Client: The target is a type II toxin-antitoxin system HicB family antitoxin from Bacteroidota, possibly just one domain of it: MAKNTLQKESNSISLNVQVALFQEDGIWVAYCPALEVSSYGDDEHDAKNAFEEAIGIFLSETERKGTLEKYLLKLGWQLQQKPKPMYNQPHRSLQQNRRLLKKSPRIYNERIAIPVA

The starting antibody Fv, numbered sequentially along each chain, is: VH: EVQLVESGGALVQPGRSLRLSCAASGFTFSKYRMHWVRQAPGKGLEWVSGIKHDGDSIGYADSVKGRFTISRDNAKNSLYLQVNSLRAEDTALYYCVKQSGFSIPPLGGSMFTQYWGQGTLVTVSS VL: DIVMTQFPLSLPVTPGEPASISCRSSQSLSGSSGLIKVDWYLQKPGQSPQLLIYLASNRASGVPDRFSGSGSGTDFTLKISRVEAEDVGVYYCMQRHSPRTFGQGTRLEIK

The predicted pose of the binder on its target:
């Protein structure tokens, strides 16, 4: 399984996270436990696309405000300095979230890179 | 910034046809479900039709079934509504609508967004 | 089609006072989770409609916390804890089942 990772390069930020996709009372939800970011849609595709939008906003706004790393650390992300600096979040949050697992979610990886000034 | 600009509304006689357009910018149009909503002068809102990202319609209001056809051209970032066999009750301002909903806790939580154009007016009169 | 019926259709209010707008659906819209496919819109004079509340109880981006939504089954309510002059306009409920349908609108005015 791919892991939850964030890597800052000189001109970009790259993020890879696991997302749980499920339906609750006819509403599709995409939820990222590693970041606590959610999105909603009328069908599966709408929820996934809204999630891509939400993650882009998350990265750009928290980087602009200088709060990204503080937020990651607050949620238990760990900085690995070698061989290159990388934040990672162990995938154990899904196994610990029994209520989410009861929804029988589909799991997929969201990968995004944004430029930074 | 998201922008939706409708066009193609006109004054026409009953039984005529028009093609309404909505030019979209500021987002990846090809990924989003789009809708047409209309409002007759001095009246409330009426959903008309919606279309999925890939061009499949999701339905029509009963009042327009068989007369209206929704479509999109993702290469041109454009949404269309073909309005045929127009009737006086089709007189309305026609809006193009996009919506997204998400929650981003470090930015204050819920960030549900919805965008409406300014509308294009169709008037059906003898 | 699901019919949405709003009450009242006209709502004169005094600034600073609370306001409550009701919407009733012709069929039950409830799920056990509390996520219900009902949205609320405000159309200010001369403007396009704007989303206030989505999925019965969630405020849209930029909507003040004096607005709240609630309801289940066939009965849904939009409340404004203290009405301000900028709240003037027509309020619509909408259900998101297919086809989507709006209530007939409630005109809120300052008296």
């Amino acid at each position: 399984m791919a892991k939850n990772t964030l890597q800052k390069e000189s001109n970009s930020i790259s993020l890879n996270v696991q997302v749980a996709l499920f339906q609750e009372d006819g509403i599709w939800v995409a939820y990222c436990p590693a970041l606590e970011v959610s999105s909603y849609g009328d069908d599966e595709h709408d929820a996934k696309n809204a999630f891509e939008e939400a993650i882009g906003i998350f990265l750009s706004e928290t980087e602009r405000k200088g709060t990204l790393e503080k937020y990651l650390l607050k949620l238990g992300w760990q900085l690995q300095q070698k061989p290159k600096p990388m934040y990672n979040q162990p995938h154990r949050s899904l196994q610990q979230n029994r209520r989410l697992l009861k929804k029988s979610p589909r799991i997929y990886n969201e990968r995004i890179a944004i430029p930074v000034a | 910034e998201v922008q939706l600009v409708e066009s193609g509304g006109a004054l026409v006689q009953p039984g005529r046809s028009l093609r309404l357009s909505c030019a979209a910018s500021g987002f990846t149009f090809s990924k989003y479900r789009m809708h047409w909503v209309r409002q007759a002068p001095g009246k409330g809102l009426e959903w008309v039709s919606g279309i999925k990202h890939d061009g499949d319609s999701i339905g029509y209001a009963d009042s327009v079934k068989g007369r209206f056809t929704i479509s999109r051209d993702n290469a041109k970032n454009s949404l269309y509504l073909q309005v045929n066999s127009l009737r006086a009750e089709d007189t309305a301002l026609y809006y193009c609508v996009k919506q997204s909903g998400f929650s981003i806790p470090p930015l204050g939580g819920s960030m549900f967004t919805q965008y409406w154009g300014q509308g294009t007016l169709v008037t059906v009169s003898s | 089609d699901i019919v949405m019926t709003q009450f009242p259709l006209s709502l004169p209010v005094t600034p600073g006072e609370p306001a409550s707008i009701s919407c009733r659906s012709s069929q039950s819209l409830s799920g056990s989770s509390g996520l219900i496919k009902v949205d609320w819109y405000l159309q200010k004079p001369g403007q396009s409609p704007q989303l206030l509340i989505y999925l019965a109880s969630n405020r849209a981006s930029g909507v003040p916390d004096r607005f709240s939504g609630s309801g289940s089954g066939t009965d849904f309510t939009l409340k404004i804890s203290r009405v301000e002059a900028e709240d003037v306009g027509v309020y619509y409920c909408m259900q998101r089942h297919s086809p989507r349908t709006f209530g007939q609108g409630t005109r809120l005015e300052i008296k």

Consultant: All structures and binding effects here are computational predictions, with no experimental measurements behind them.

Client: The first trial swaps heavy-chain His53 to Gln. The histidine lies against target His45 and hydrogen-bonds to it. Is that a gain or a loss for binding?

Consultant: A large predicted loss, with no dependable placement on the target. Glutamine can hydrogen-bond too, so the flat ring may be what suits His45.

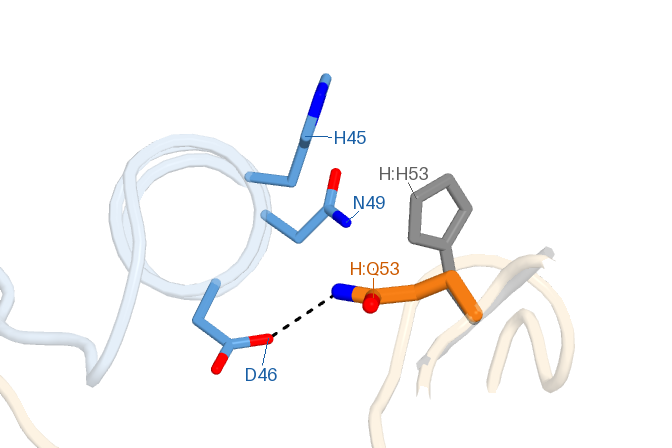
Heavy-chain His53 to Gln near target His45, Asp46 and Asn49, with the old side chain gray, the new one orange and target residues blue. Throughout, dashed lines are the polar contacts of just the one model drawn; a bond that most other predictions lack is treated as absent in the text.

Client: Would you expect swapping that same His53 to Ser to destabilise the complex?

Consultant: Yes, it is likely destabilised, and the binding arrangement is again uncertain. Neither polar replacement has a ring to lay against target His45, which may explain both losses.

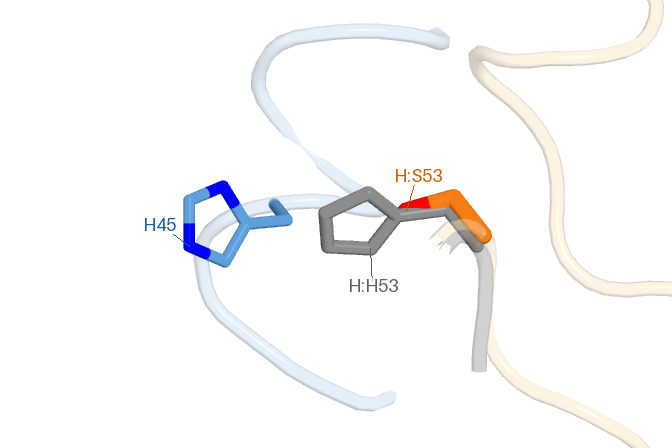
Heavy-chain His53 to Ser beside target His45.

Client: Heavy-chain Pro105, in the CDR-H3 loop, rests on target Glu36. Does Pro105 to Ile raise, lower or preserve binding?

Consultant: It greatly raises predicted binding, and this variant becomes the parent, the design that further swaps build on. Isoleucine nestles against target Val37 and Ala54. The loop also slips by one residue along the target's strand: heavy-chain Phe102 and Ile104 now make the backbone hydrogen bonds to target Tyr40 and Ser38, replacing Gly101 and Ser103. A branched, strand-friendly hydrophobic residue probably suits this arrangement better than proline.

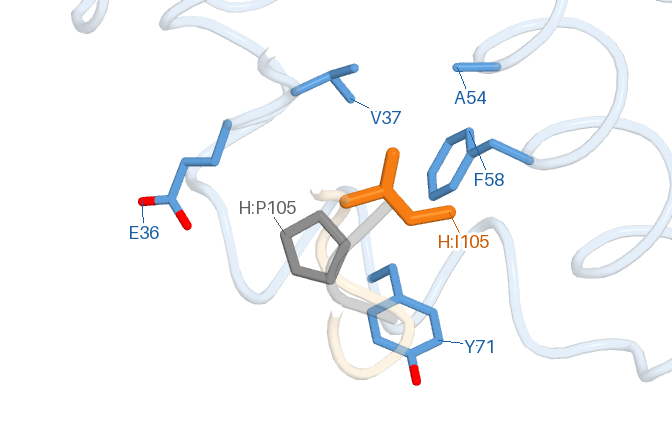
Heavy-chain Pro105 to Ile with target Glu36, Val37, Ala54, Phe58 and Tyr71.

Client: Heavy-chain Ile104 now pairs its backbone with target Ser38 and leans on Tyr40. Is Ile104 to Trp a gain or a loss?

Consultant: Seemingly a wash in the predictions, so the parent stays. Tryptophan keeps the Ser38 bond but gives up the Tyr40 contact, suggesting that the backbone matters most here.

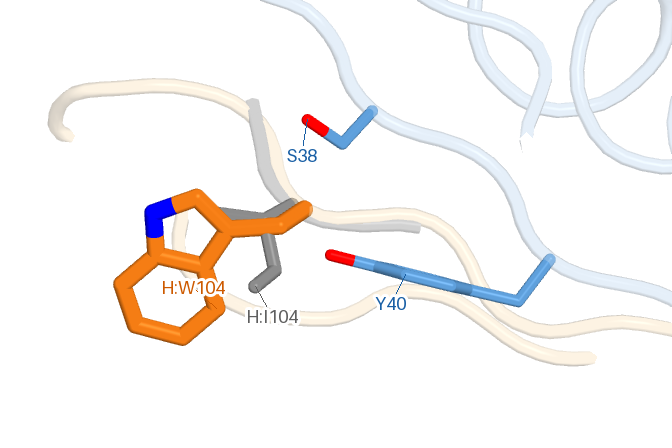
Heavy-chain Ile104 to Trp with target Ser38 and Tyr40.

Client: This trial combines heavy-chain Tyr32 to Ala with light-chain Ser32 to Asp and Ser33 to Gly. The tyrosine touches target Asn49 and hydrogen-bonds to Glu53. Both serines bond to target Asp25, and Ser33 also touches Glu24. Would the swaps destabilise the complex?

Consultant: Yes, severely, according to the predictions, which leave its arrangement in doubt. Alanine and glycine remove hydrogen-bonding side chains, while aspartate brings negative charge to an acidic patch. Any of these could be responsible.

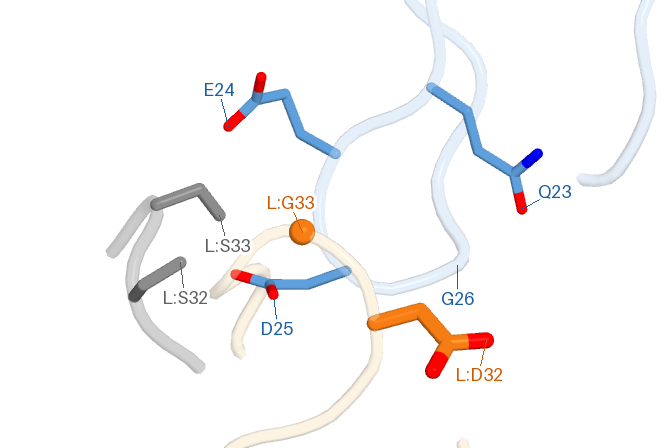
Light-chain Ser33 to Gly and Ser32 to Asp, overlaid on the parent's pose, with target Gln23, Glu24, Asp25 and Gly26.

Client: Heavy-chain Ser103 sits against target Ser39 and hydrogen-bonds to it. What does Ser103 to Arg do to binding?

Consultant: It lowers predicted binding. The loop slips back to its starting alignment, with Arg103 pairing with target Ser38 and heavy-chain Gly101 with Tyr40, while Ile105 leaves target Val37. Arginine is probably too large for the serine's place.

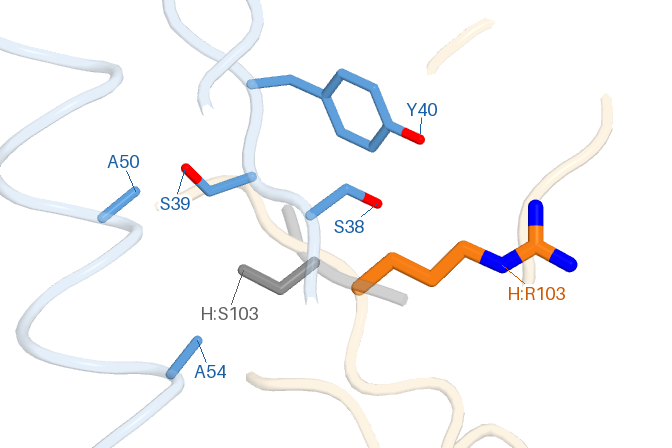
Heavy-chain Ser103 to Arg with target Ser38, Ser39, Tyr40, Ala50 and Ala54.

Client: Take heavy-chain His53 to Val, Ser103 to Arg and Phe112 to Leu together. In the parent, His53 meets target His45, Ser103 bonds to Ser39, and Phe112 covers Glu53, Ala54 and Ile57. Gain or loss?

Consultant: A large predicted loss, with no trustworthy pose. Arg103 and other replacements of His53 are already unfavorable alone, so this says little about Leu112.

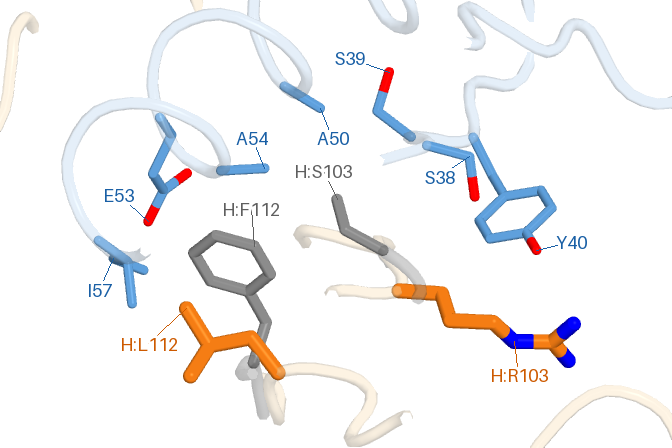
Heavy-chain Ser103 to Arg and Phe112 to Leu with target Ser38, Ser39, Tyr40, Ala50, Glu53, Ala54 and Ile57.

Client: Return to heavy-chain Ile104, with its backbone bond to target Ser38 and its contact with Tyr40. Would Ile104 to Phe destabilise the complex?

Consultant: No, stability likely stays about the same. Phenylalanine keeps both interactions. As with tryptophan, the extra bulk seems tolerated but brings no advantage, and isoleucine remains.

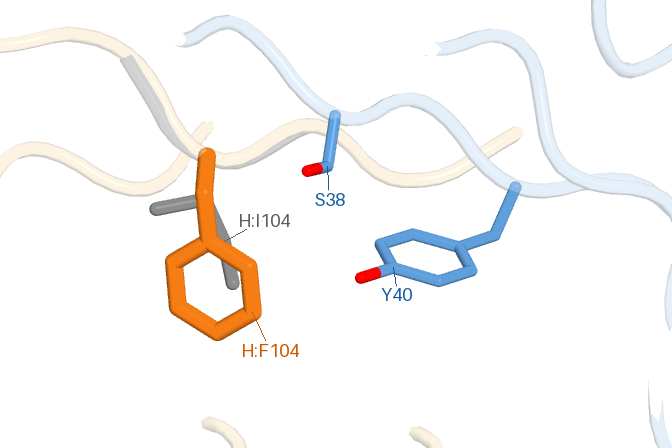
Heavy-chain Ile104 to Phe with target Ser38 and Tyr40.

Client: Heavy-chain Leu107 lies against target Phe58, Thr62 and Tyr71. Does Leu107 to Tyr raise, lower or preserve binding?

Consultant: It raises predicted binding and is carried forward. Tyrosine leaves Phe58 and Thr62 to lie along target Tyr71 and Lys74, where a ring can meet both an aromatic neighbor and a lysine's long carbon chain. Other contacts form too, including heavy-chain Thr113 with target Glu53 and light-chain Tyr54 with target Tyr40, so some benefit may be indirect.

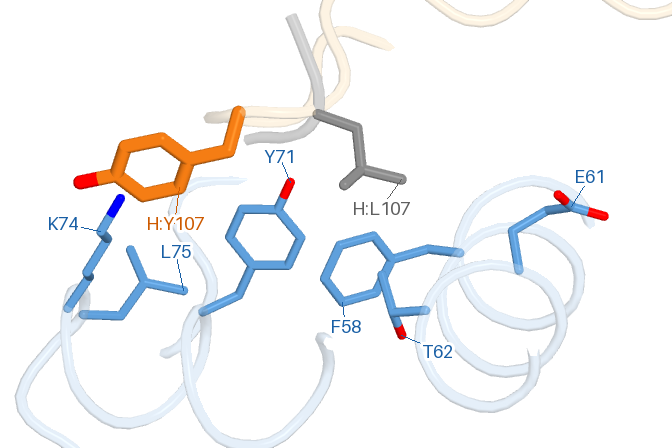
Heavy-chain Leu107 to Tyr with target Phe58, Glu61, Thr62, Tyr71, Lys74 and Leu75.

Client: Consider heavy-chain Phe102 to Tyr, Gly108 to Phe and Met111 to Ile. Phe102 touches target Tyr40 and pairs with its backbone, Gly108 has no lasting contact, and Met111 rests on Ala54 and Ile57. Is the combination a gain or a loss?

Consultant: A predicted gain, and the new parent carries all three. Tyr102 and Ile111 keep their predecessors' contacts. Phe108 spreads across target Phe58, Glu61, Thr62 and Tyr71, and heavy-chain Tyr107 adds a backbone hydrogen bond to Tyr71. Covering that partly hydrophobic surface is a plausible reason, though no swap is tested alone.

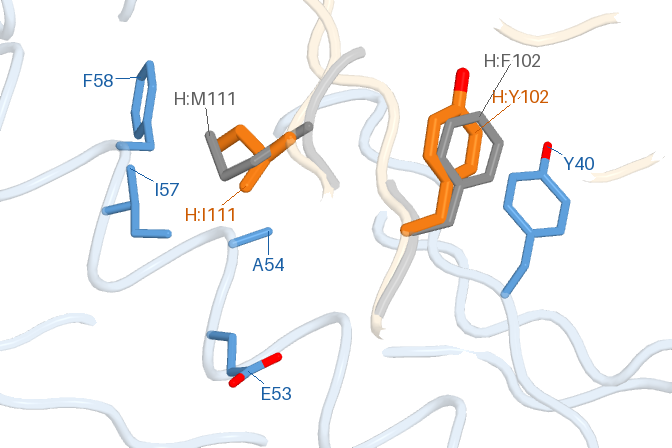
Heavy-chain Phe102 to Tyr and Met111 to Ile with target Tyr40, Glu53, Ala54, Ile57 and Phe58.

Client: Now heavy-chain Tyr32 to Ile and Tyr107 to Leu come with light-chain Lys37 to Glu. Tyr32 touches target Asn49 and bonds to Glu53, and Tyr107 contacts Tyr71, Lys74 and Leu75. Lys37 bonds to the backbone of target Gly26 and touches Ile27. Would these destabilise the complex?

Consultant: Yes, it is likely destabilised. Ile32 only grazes Asn49 and Glu53, and Leu107 loses Lys74. Glu37 drops the Gly26 bond and sits near the like charge of target Asp42. Lost hydrogen bonds and repulsion are reasonable suspects, but their effects cannot be separated.

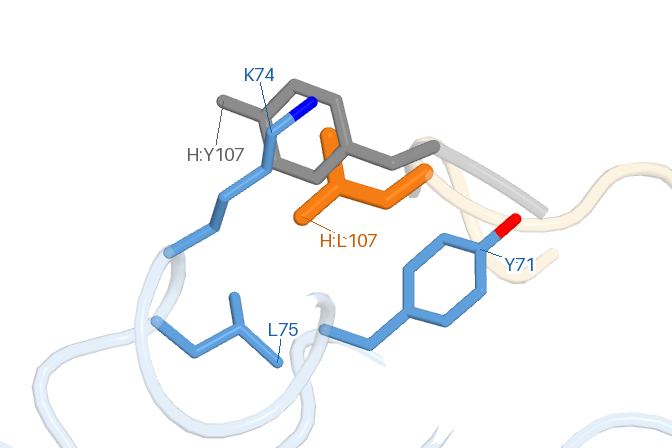
Heavy-chain Tyr107 to Leu with target Tyr71, Lys74 and Leu75.

Client: Light-chain Ser32 hydrogen-bonds to target Asp25 through its backbone. What does Ser32 to Asn do to binding?

Consultant: It preserves predicted binding, and the parent stays. The same bond persists, presumably because it does not depend on the serine's hydroxyl.

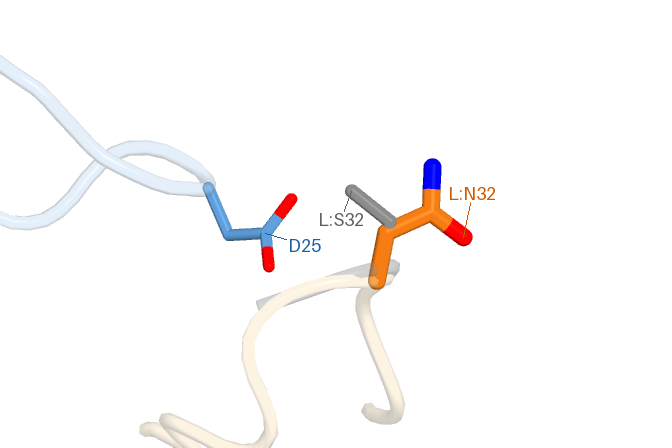
Light-chain Ser32 to Asn beside target Asp25.

Client: Light-chain Leu35 touches target Glu24 and Ile27. Is Leu35 to Met a gain or a loss?

Consultant: Neither, by the predictions, so leucine is kept. The flexible methionine settles against target Tyr40 instead, apparently trading one nonpolar contact for a comparable one.

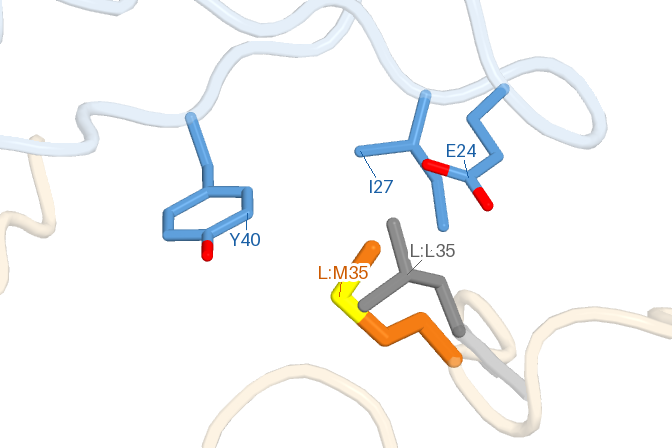
Light-chain Leu35 to Met with target Glu24, Ile27 and Tyr40.

Client: Light-chain Gly31 only brushes target Asp25. Would Gly31 to Tyr destabilise the complex?

Consultant: Yes, it is likely much less stable. Tyrosine lies against Asp25, and light-chain Lys37 gains a salt bridge to target Asp42, while light-chain Leu55 leaves target Ile27. These shifts do not explain so large a loss. The loop may need glycine's backbone freedom.

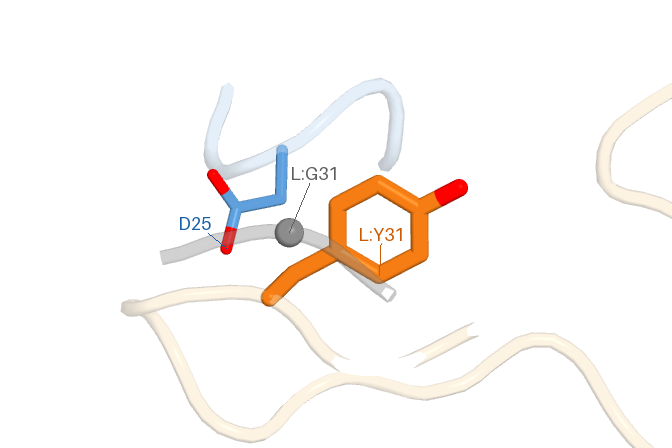
Light-chain Gly31 to Tyr beside target Asp25.

Client: In this parent, heavy-chain Ser103 hydrogen-bonds to target Ser39 and to the backbone of Ala50. Does Ser103 to Leu raise, lower or preserve binding?

Consultant: It sharply lowers predicted binding. Leucine reaches target Val37, Ser38, Ser39, Phe51, Ala54 and Ile55, but forfeits the serine's hydrogen bonds, and heavy-chain Ile105 loses Ala54. Together with the arginine result, this suggests that the space between the target's strand and helix suits a small polar group, however much a larger one can touch.

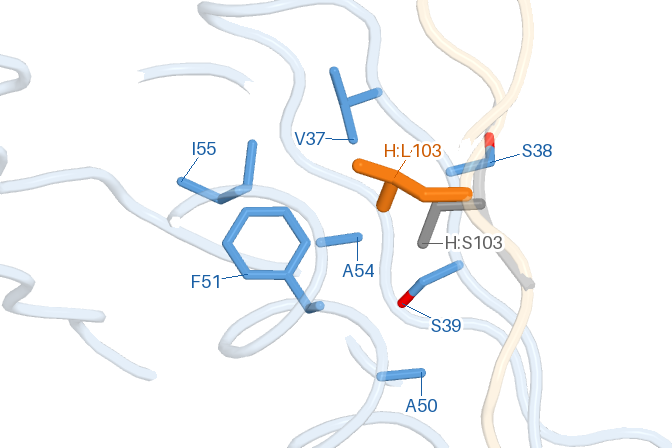
Heavy-chain Ser103 to Leu with target Val37, Ser38, Ser39, Ala50, Phe51, Ala54 and Ile55.

Client: Heavy-chain Tyr107 lies along target Tyr71, Lys74 and Leu75, with a backbone bond to Tyr71. Is Tyr107 to Gly a gain or a loss?

Consultant: Seemingly a wash in the predictions, leaving the parent unchanged. The side-chain contacts vanish, but the backbone bond survives. Despite its earlier benefit, the ring appears dispensable here, perhaps because heavy-chain Phe108 now covers target Tyr71.

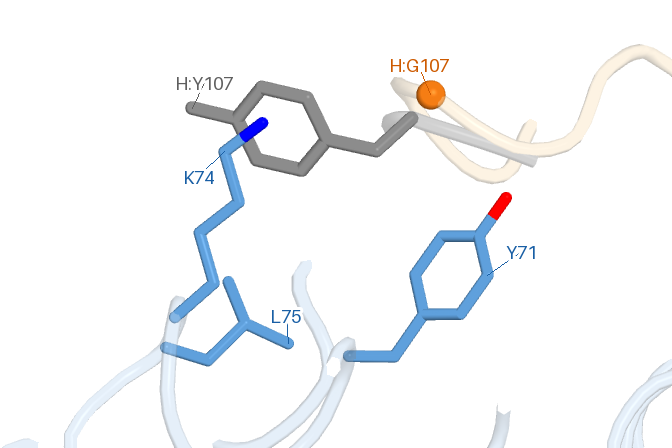
Heavy-chain Tyr107 to Gly with target Tyr71, Lys74 and Leu75.

Client: Combine that Tyr107 to Gly swap with heavy-chain Tyr102 to Leu and Phe108 to Leu. Tyr102 pairs with and touches target Tyr40, while Phe108 covers Phe58, Glu61, Thr62 and Tyr71. Would this destabilise the complex?

Consultant: Yes, it is likely destabilised. Leu102 keeps its Tyr40 interactions, but Leu108 reaches only Phe58, and Gly107 loses steady contact. Since Gly107 alone is tolerated, the leucines are implicated, by themselves or in combination with it. Reduced coverage at position 108 is the most visible explanation.

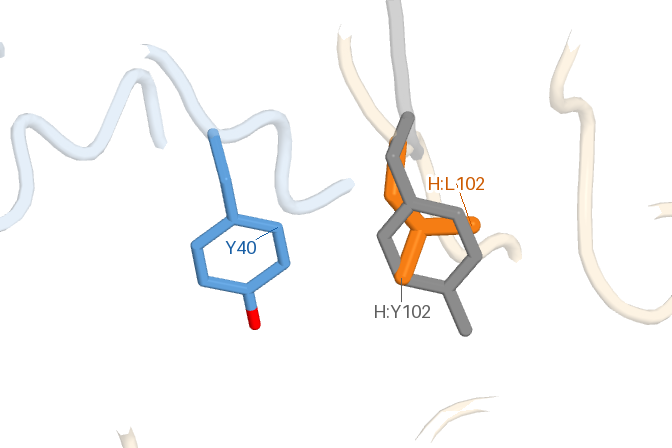
Heavy-chain Tyr102 to Leu beside target Tyr40.

Client: Which design is best overall?

Consultant: The one carrying heavy-chain Phe102 to Tyr, Pro105 to Ile, Leu107 to Tyr, Gly108 to Phe and Met111 to Ile, with the light chain unchanged. Its interface is confidently modelled, and it is predicted to bind far better than the start.

Its sequence is: VH: EVQLVESGGALVQPGRSLRLSCAASGFTFSKYRMHWVRQAPGKGLEWVSGIKHDGDSIGYADSVKGRFTISRDNAKNSLYLQVNSLRAEDTALYYCVKQSGYSIIPYFGSIFTQYWGQGTLVTVSS VL: DIVMTQFPLSLPVTPGEPASISCRSSQSLSGSSGLIKVDWYLQKPGQSPQLLIYLASNRASGVPDRFSGSGSGTDFTLKISRVEAEDVGVYYCMQRHSPRTFGQGTRLEIK

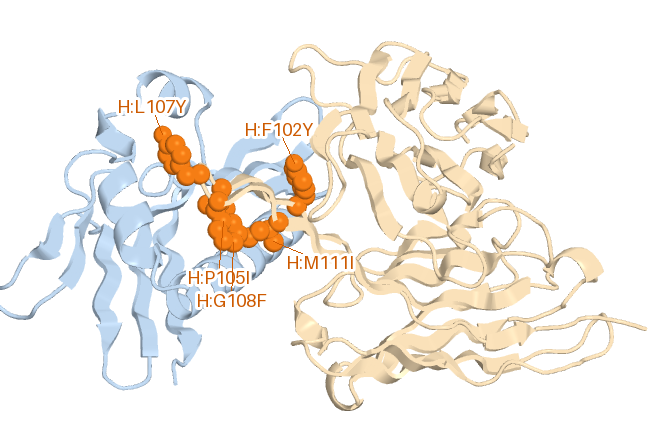
The whole final complex, with the target pale blue, the binder pale orange and the side chains that differ from the start as orange spheres.

Client: What does this target want from a binder?

Consultant: The predictions favor a CDR-H3 that pairs with the target's strand, using the backbone of heavy-chain positions 102 and 104 against Tyr40 and Ser38. Position 104 accepts isoleucine or an aromatic, while 103 does best with a small, hydrogen-bonding serine. Isoleucine at 105 suits target Val37, Ala54 and Phe58, the clearest single improvement. The favored design also lays Ile111 on target Ile57 and a ring at 108 over Phe58 and Tyr71, alongside which the ring at 107 seems optional.

Around that core, the predictions favor keeping heavy-chain His53 against target His45, and probably heavy-chain Tyr32 at Glu53 and light-chain Lys37 at Gly26. Positive side chains complement the acidic surface: heavy-chain Lys31, Arg33 and Lys98 meet target Glu52, Asp43, Asp46 and Glu53, and light-chain Arg96 and Arg100 meet Asp42.

They disfavor bulk at heavy-chain 103 or light-chain 31, and replacing heavy-chain His53. Negative charge near target Asp25 or Asp42 also looks best avoided, though that evidence comes only from combined swaps.